# Mutating a minibinder against a Lactococcus prohead protease

The target was a prohead serine protease domain-containing protein from Lactococcus.

Target sequence: MLILSGYAVRWNTLSNIIDKEDDPFYTALNEPYYEKISKNAFKDSLNNNNQLALIEHNFSQEIGKASDCSLILLEDDTGLKFQLQIKEDSLGINTFLKVISLEITGVSIGFNSIEYKYEKRDGKNILSIYKANLVEVSLTNKPLYPLTSVIKGNKKQFLLSKIDKLIHQY

Starting minibinder: KKFDTKFTYDPKTKILTAKLLKYGKVIAVAKKKAKSNSKRARAEAMLKAVKELTKEVENNPESEEIYEALNEALEEIRKQQ

Structure prediction before any mutation:
């Protein structure tokens, strides 16, 4: 079993700056802005059991999914924690080795905001997200949120999390 | 098969027994009272067996094969849903 784990986002930490190239619509602001995500933002979304694990936001490079328990997601006091049993094909093995060798250290998320608020704080425009629909978790070297991580995971912790998930489905 | 699962149900006692085997040797067992030999009852009994075995190997990092057996048993449970 090849297990990866880490934090896809940490609660109430600012993203890197988002400009017109990152948000081509600027639908909420006509200025660059920062994002932050509150604890419990994905609480309802995680029950949909439909999130994907990808490489670089590429839906053709799926490395796991919530529906088959290869991706397990949990909100804790620190952030959105993930555990991933990587498929032992060429893509999965190569990805695992890149994490172990520190070629990949970051994580990014794809989501749709549901409840959010714009505010100005210390001269910064901030989008505070309170509820969102999580679509995917990606391994990347260019995470929007700088306080993300992916490392070698613990097999026992993964199995215990899988047991808990399966118990709640019965 | 290196790992296998077996279930037995006694309708008189209503006891469902779940076994996890490695090369035909039982390495985990759990018993649960169940109304029937349903997929759900088998899943619950096997989850109990897997959980108990996980506790027994908690401090033994050389138990890689046991973790593979546990994951194989959990996959069998998931597929029965």
């Amino acid at each position: 079993m090849l297990i990866l784990s880490g934090y896809a986002v940490r609660w109430n930490t600012l993203s890197n700056i988002i400009d017109k190239e990152d948000d081509p619509f600027y639908t909420a602001l006509n200025e660059p802005y920062y994002e932050k995500i509150s604890k419990n933002a994905f609480k309802d979304s995680l029950n949909n059991n439909n999130q994907l694990a990808l490489i670089e936001h590429n839906f053709s490079q799926e490395i796991g999914k919530a529906s088959d328990c290869s991706l397990i997601l949990l909100e804790d006091d620190t952030g959105l924690k993930f555990q991933l049993q990587i498929k032992e094909d060429s893509l999965g093995i190569n990805t695992f080795l890149k994490v172990i060798s520190l070629e990949i250290t970051g994580v990014s998320i794809g989501f749709n905001s549901i409840e959010y608020k714009y505010e100005k704080r210390d001269g910064k425009n901030i989008l505070s997200i309170y509820k969102a629909n999580l679509v995917e978790v990606s391994l990347t070297n260019k995470p929007l949120y700088p306080l993300t991580s992916v490392i070698k995971g613990n097999k026992k912790q993964f199995l215990l999390s899988k047991i808990d998930k399966l118990i709640h489905q019965y | 098969k290196k790992f296998d699962t077996k279930f037995t149900y006694d309708p008189k006692t209503k006891i469902l027994t779940a076994k996890l085997l490695k090369y035909g040797k039982v390495i985990a067992v759990a018993k649960k009272k169940a109304k029937s030999n349903s997929k759900r009852a088998r899943a619950e009994a096997m989850l109990k067996a897997v959980k108990e075995l996980t506790k027994e190997v908690e401090n033994n990092p050389e138990s890689e094969e046991i973790y593979e057996a546990l994951n194989e048993a959990l996959e069998e449970i998931r597929k029965q849903q």

All structures and binding outcomes below were computed, and none was measured.

## Round 1: tyrosine 67 to valine

Tyr67, in the binder's second helix, lay against the target's Lys156 and Leu159. With valine there, predicted binding was far weaker than for the starting design, and no reliable pose emerged. Valine probably could not fill the space of the ring, and its branched side chain is less suited to a helix.

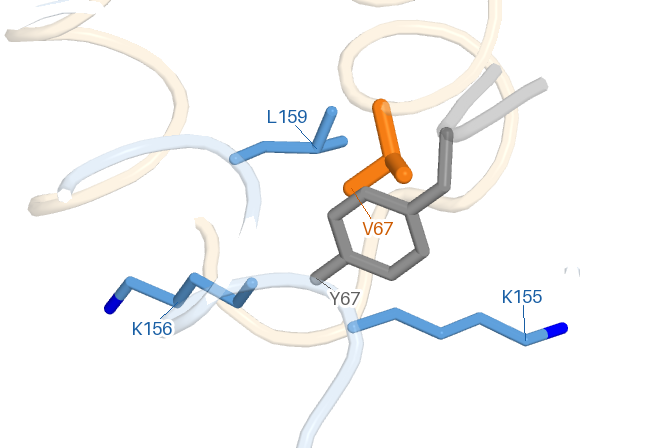
Tyrosine 67 to valine near target Lys155, Lys156 and Leu159, with the old side chain gray, the new one orange and target residues blue. Here and below, any dashes link polar atoms that lie close in one sampled model; a bond that most other predictions lack is treated as absent in the text.

## Round 2: glutamate 68 to aspartate

The binder's neighbouring Glu68 only grazed the target's Met1. Predicted affinity rose sharply, and this variant became the best design so far. The aspartate hydrogen-bonded to the backbone of Met1 and rested against target Lys155, forming a salt bridge. The shorter side chain apparently held the same charge in a more useful place.

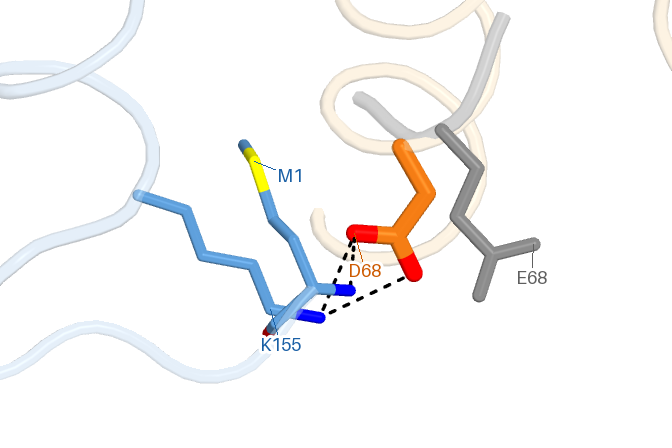
Glutamate 68 to aspartate, with target Met1 and Lys155.

## Round 3: leucine 47 to phenylalanine

In the binder's first helix, Leu47 touched the target's Ile163 and Ile167. The variant ranked lower than the best design so far, so leucine stayed. The ring met target Leu166, Ile167 and Tyr170, and binder Val57 reached target Lys156. However, binder Asp68 lost its hydrogen bond and salt bridge, and binder Asn71 lost a hydrogen bond to target Gln85. The extra bulk may have shifted the binder at the expense of its second helix.

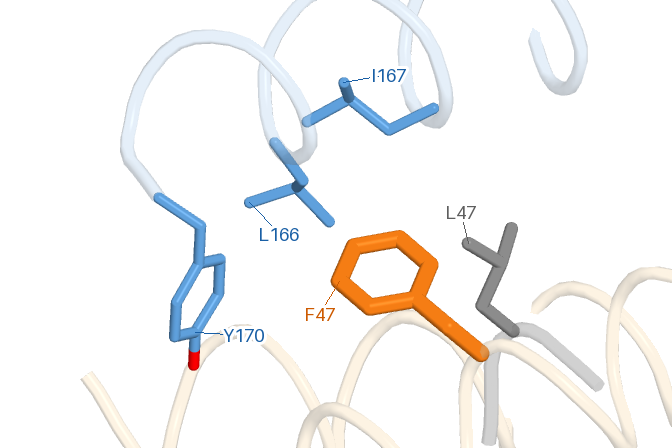
Leucine 47 to phenylalanine near target Leu166, Ile167 and Tyr170, with the old binder overlaid on the new pose.

## Round 4: glutamate 64 to leucine

Glu64, in the binder's second helix, leaned on the target's Lys155 and formed a salt bridge with it. The mutation was predicted to weaken binding greatly and was dropped. The variant could not be placed with confidence, plausibly because leucine offered no charge to pair with the lysine.

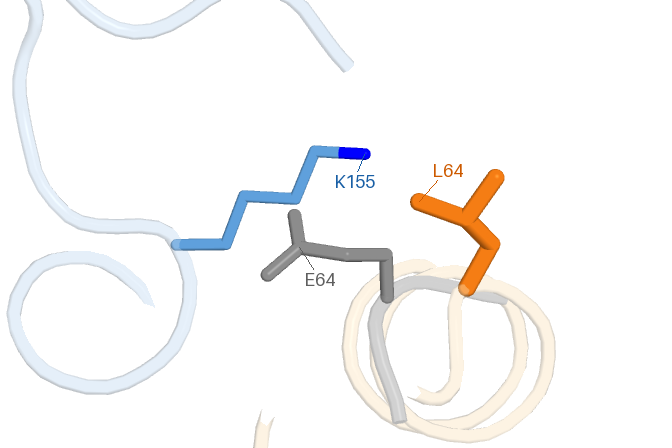
Glutamate 64 to leucine beside target Lys155, with the variant overlaid on the earlier pose.

## Round 5: tyrosine 67 to phenylalanine

In the best design so far, Tyr67 contacted the target's Lys155, Lys156 and Leu159. Phenylalanine ranked far lower, gave no dependable pose and was not kept. Since the ring remained, the result suggested that the hydroxyl mattered, although tyrosine's modelled contacts did not show why.

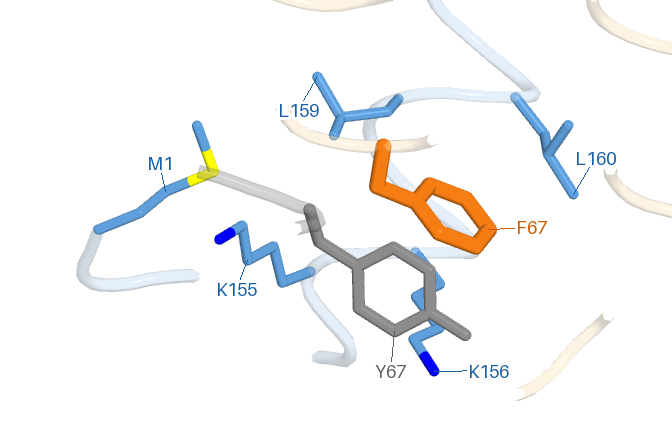
Tyrosine 67 to phenylalanine among target residues including Lys155, Lys156 and Leu159.

## Round 6: leucine 74 to tryptophan

Leu74, in the binder's second helix, nestled among Leu159, Lys162, Ile163 and Leu166 of the target's C-terminal helix. Predicted affinity fell steeply, and leucine was retained. No convincing complex formed, perhaps because the indole was too large for the space between the helices.

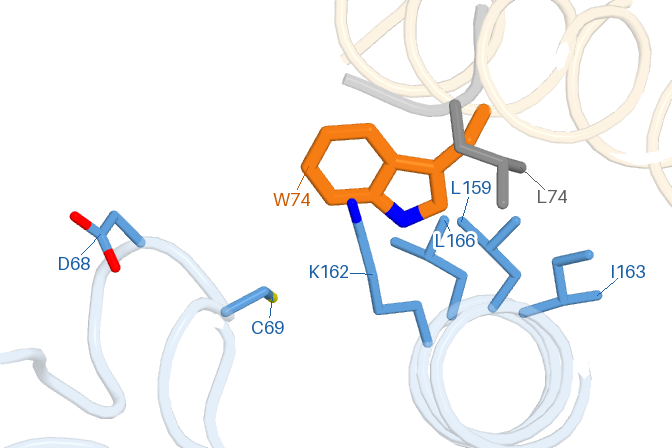
Leucine 74 to tryptophan, facing target Leu159, Lys162, Ile163 and Leu166.

## Round 7: glutamate 44 to lysine

Glu44, in the binder's first helix, rested on the target's Ile167. This charge reversal was predicted to strengthen binding and was carried forward alongside binder Asp68. The lysine lay against Tyr170, the last residue of the target chain. Its long side chain may have suited the aromatic ring, and a positive charge may have been more welcome near the chain's end.

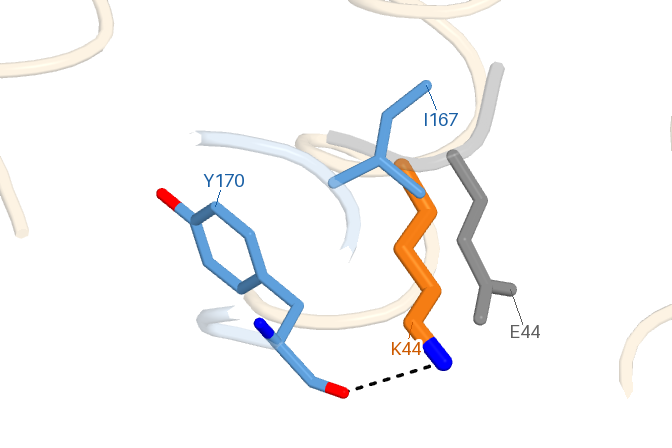
Glutamate 44 to lysine near target Ile167 and Tyr170, with the old binder overlaid on the new pose.

## Round 8: asparagine 71 to arginine

Asn71, midway along the binder's second helix, touched the target's Met1 and Leu159 and hydrogen-bonded to its Gln85 and Lys162. Arginine ranked far below the best design so far and was discarded. Its pose was uncertain, but a long cationic side chain would probably have crowded this site and repelled Lys162.

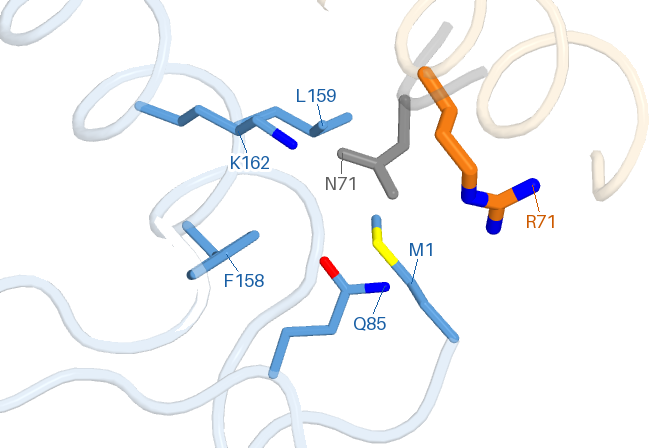
Asparagine 71 to arginine near target Met1, Gln85, Leu159 and Lys162, with the variant overlaid on the earlier pose.

## Round 9: glutamate 75 to lysine

One turn further along, binder Glu75 formed a salt bridge with target Lys162. Predicted binding was much weaker with lysine, so glutamate remained. There was no trustworthy pose, most likely because an attraction to Lys162 had become a repulsion.

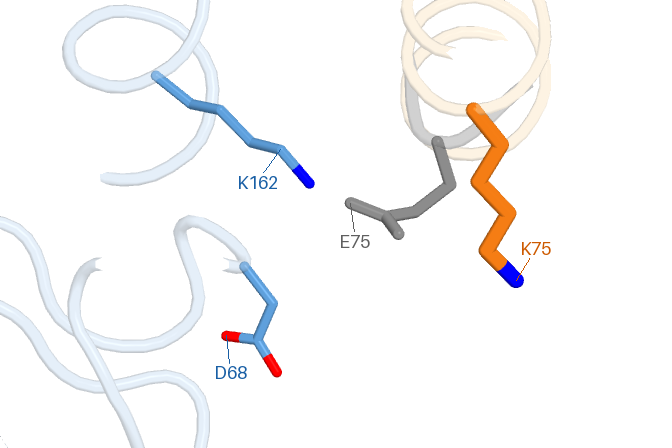
Glutamate 75 to lysine, with the target's Asp68 and Lys162.

## Round 10: asparagine 71 to leucine

This mutation put a hydrocarbon of similar size in place of binder Asn71, whose amide bonded to target Gln85 and Lys162. Predicted affinity fell heavily, and the best design so far was unchanged. No clear binding mode emerged. Leucine could in principle have packed against target Met1 and Leu159, so the missing hydrogen bonds were the likelier cause.

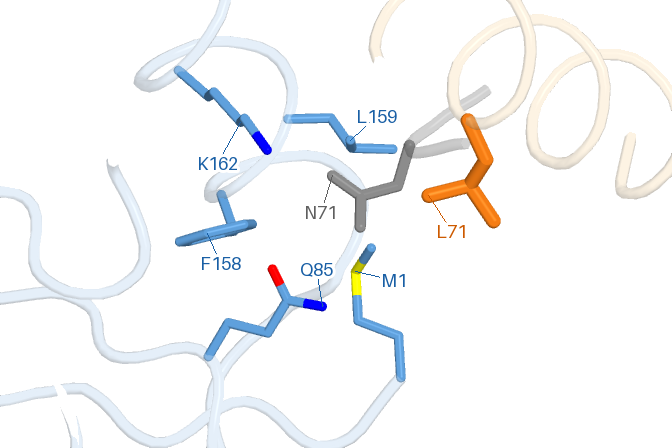
Asparagine 71 to leucine amid target Met1, Gln85, Phe158, Leu159 and Lys162.

## Round 11: asparagine 71 to aspartate

Here a carboxylate of nearly identical shape replaced the binder amide facing target Gln85 and Lys162. The variant ranked far lower, lacked a reliable pose and was set aside. Although aspartate might have paired with the lysine, it cannot donate a side-chain hydrogen bond and is costly to bury. Together, the substitutions here pointed to a need for a small, neutral, polar group.

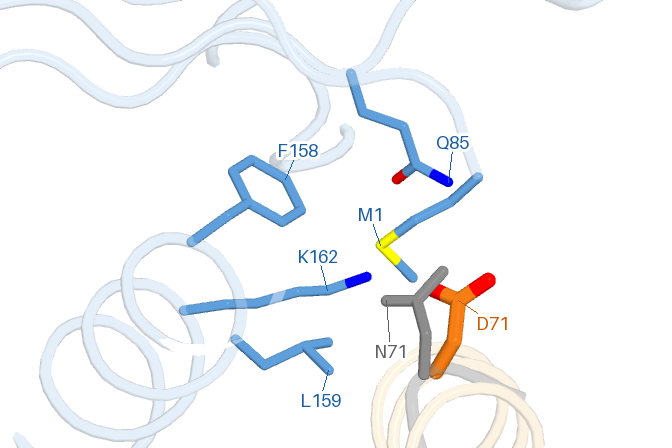
Asparagine 71 to aspartate, with target Met1, Gln85, Phe158, Leu159 and Lys162.

## Round 12: leucine 74 to phenylalanine

Binder Leu74 now sat against the target's Lys162, Ile163 and Leu166. The mutation was predicted to weaken binding severely and was not adopted. The ring touched Ile163 and Leu166 but no longer Lys162. Binder Leu47 moved from target Leu166 and Tyr170 to Ile163, and binder Lys51 lost its salt bridge to target Asp164, though binder Glu58 gained one to target Lys156. As with tryptophan, an aromatic ring seemed too bulky here.

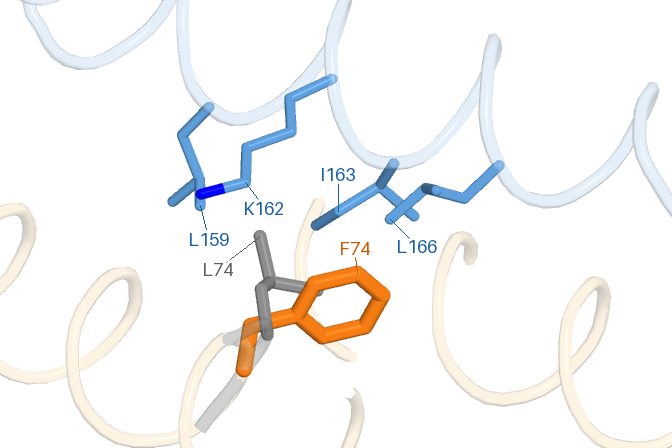
Leucine 74 to phenylalanine beside target Leu159, Lys162, Ile163 and Leu166.

## Round 13: aspartate 68 to tyrosine

At this stage, binder Asp68 hydrogen-bonded to the backbone of target Met1. Predicted binding was essentially unchanged with tyrosine, so aspartate stayed. Tyrosine preserved that bond, lay against Met1 and hydrogen-bonded to target Glu88, while binder Glu64 also bonded to the Met1 backbone. These gains may have been offset as binder Thr54 parted from target Leu159 and binder Asn71 from target Gln85.

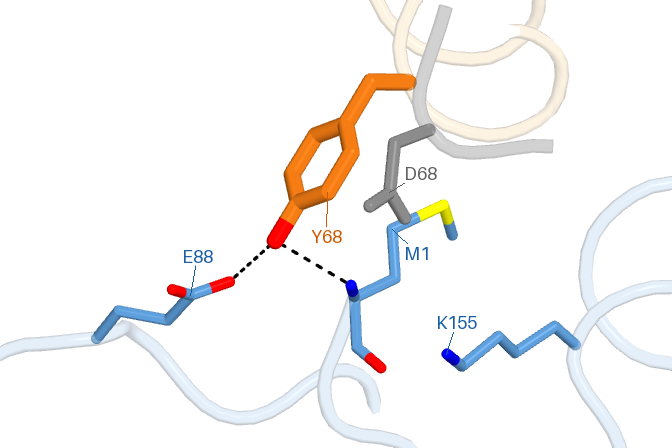
Aspartate 68 to tyrosine, with target Met1, Glu88 and Lys155.

## Round 14: threonine 54 to tyrosine

Thr54, late in the binder's first helix, contacted the target's Leu159 and Leu160. Tyrosine ranked much lower, and threonine was kept. The new side chain spread across target Lys156, Leu159, Leu160 and Ile163 and hydrogen-bonded to the Lys156 backbone. Meanwhile, binder Lys55 lost its backbone hydrogen bond to Lys156, and binder Glu64 no longer packed against target Lys155. Despite its wider contacts, the ring may have wedged its neighbours out of place.

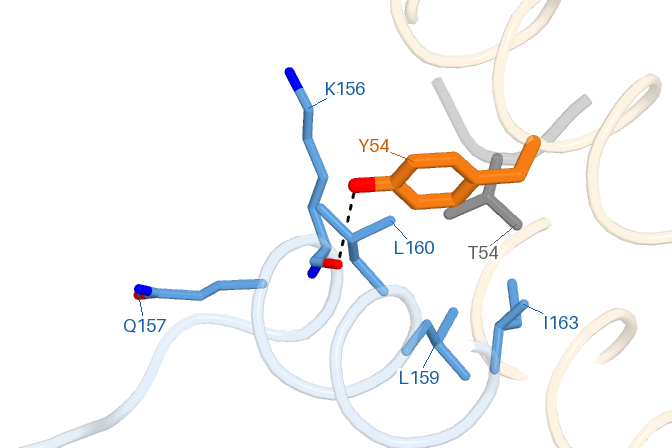
Threonine 54 to tyrosine near target Lys156, Leu159, Leu160 and Ile163.

## Round 15: arginine 78 to lysine

Arg78, near the end of the binder's second helix, touched the target's Asp68, Cys69 and Leu166 and hydrogen-bonded to the backbone of that aspartate. Predicted affinity rose greatly, and the mutation was kept. Lysine retained the hydrogen bond and the Leu166 contact, despite lying near the like charge of target Lys162.

Elsewhere, binder Lys51 and Lys55 settled onto target Leu160, and binder Glu58 onto target Lys156, while binder Lys55, Asn71 and Leu74 gave up contacts with target Lys156, Gln85 and Leu166, respectively. The slimmer side chain may have let the first helix seat better, but these mixed changes did not fully explain so large a gain.

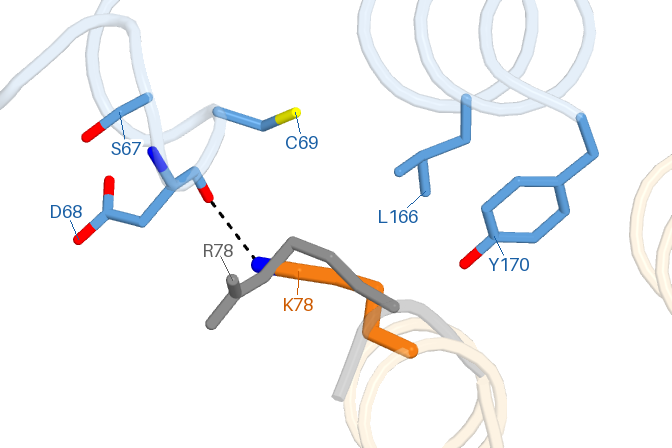
Arginine 78 to lysine, with the target's Asp68, Cys69, Leu166 and Tyr170.

## The final design and what the predictions favored

The best design overall combined glutamate 44 to lysine, glutamate 68 to aspartate and arginine 78 to lysine. It ranked far higher than the start, with a confidently predicted interface.

Final minibinder: KKFDTKFTYDPKTKILTAKLLKYGKVIAVAKKKAKSNSKRARAKAMLKAVKELTKEVENNPESEEIYDALNEALEEIKKQQ

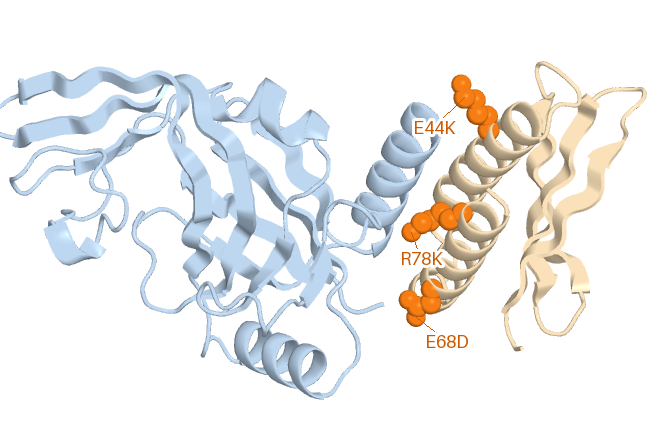
The final complex, with the target pale blue, the binder pale orange and side chains that differ from the start as orange spheres.

The predictions favored a pair of binder helices covering the hydrophobic face of the target's C-terminal helix, from Leu159 to Ile167. Modest side chains suited this face: leucine at binder positions 47 and 74 and threonine at 54. Binder position 67 preferred tyrosine even to phenylalanine, and position 71 preferred asparagine's neutral amide.

Around that core, the predictions favored binder Glu64 and Asp68 facing target Lys155, and binder Glu75 facing target Lys162, although position 68 also tolerated tyrosine. Lysine was preferred at binder position 44, beside target Tyr170, and at 78, beside target Leu166. The changes to avoid, by these predictions, were aromatic bulk at binder positions 47, 54 and 74, replacing Tyr67 or Asn71, and giving up the negative charge at 64 or 75.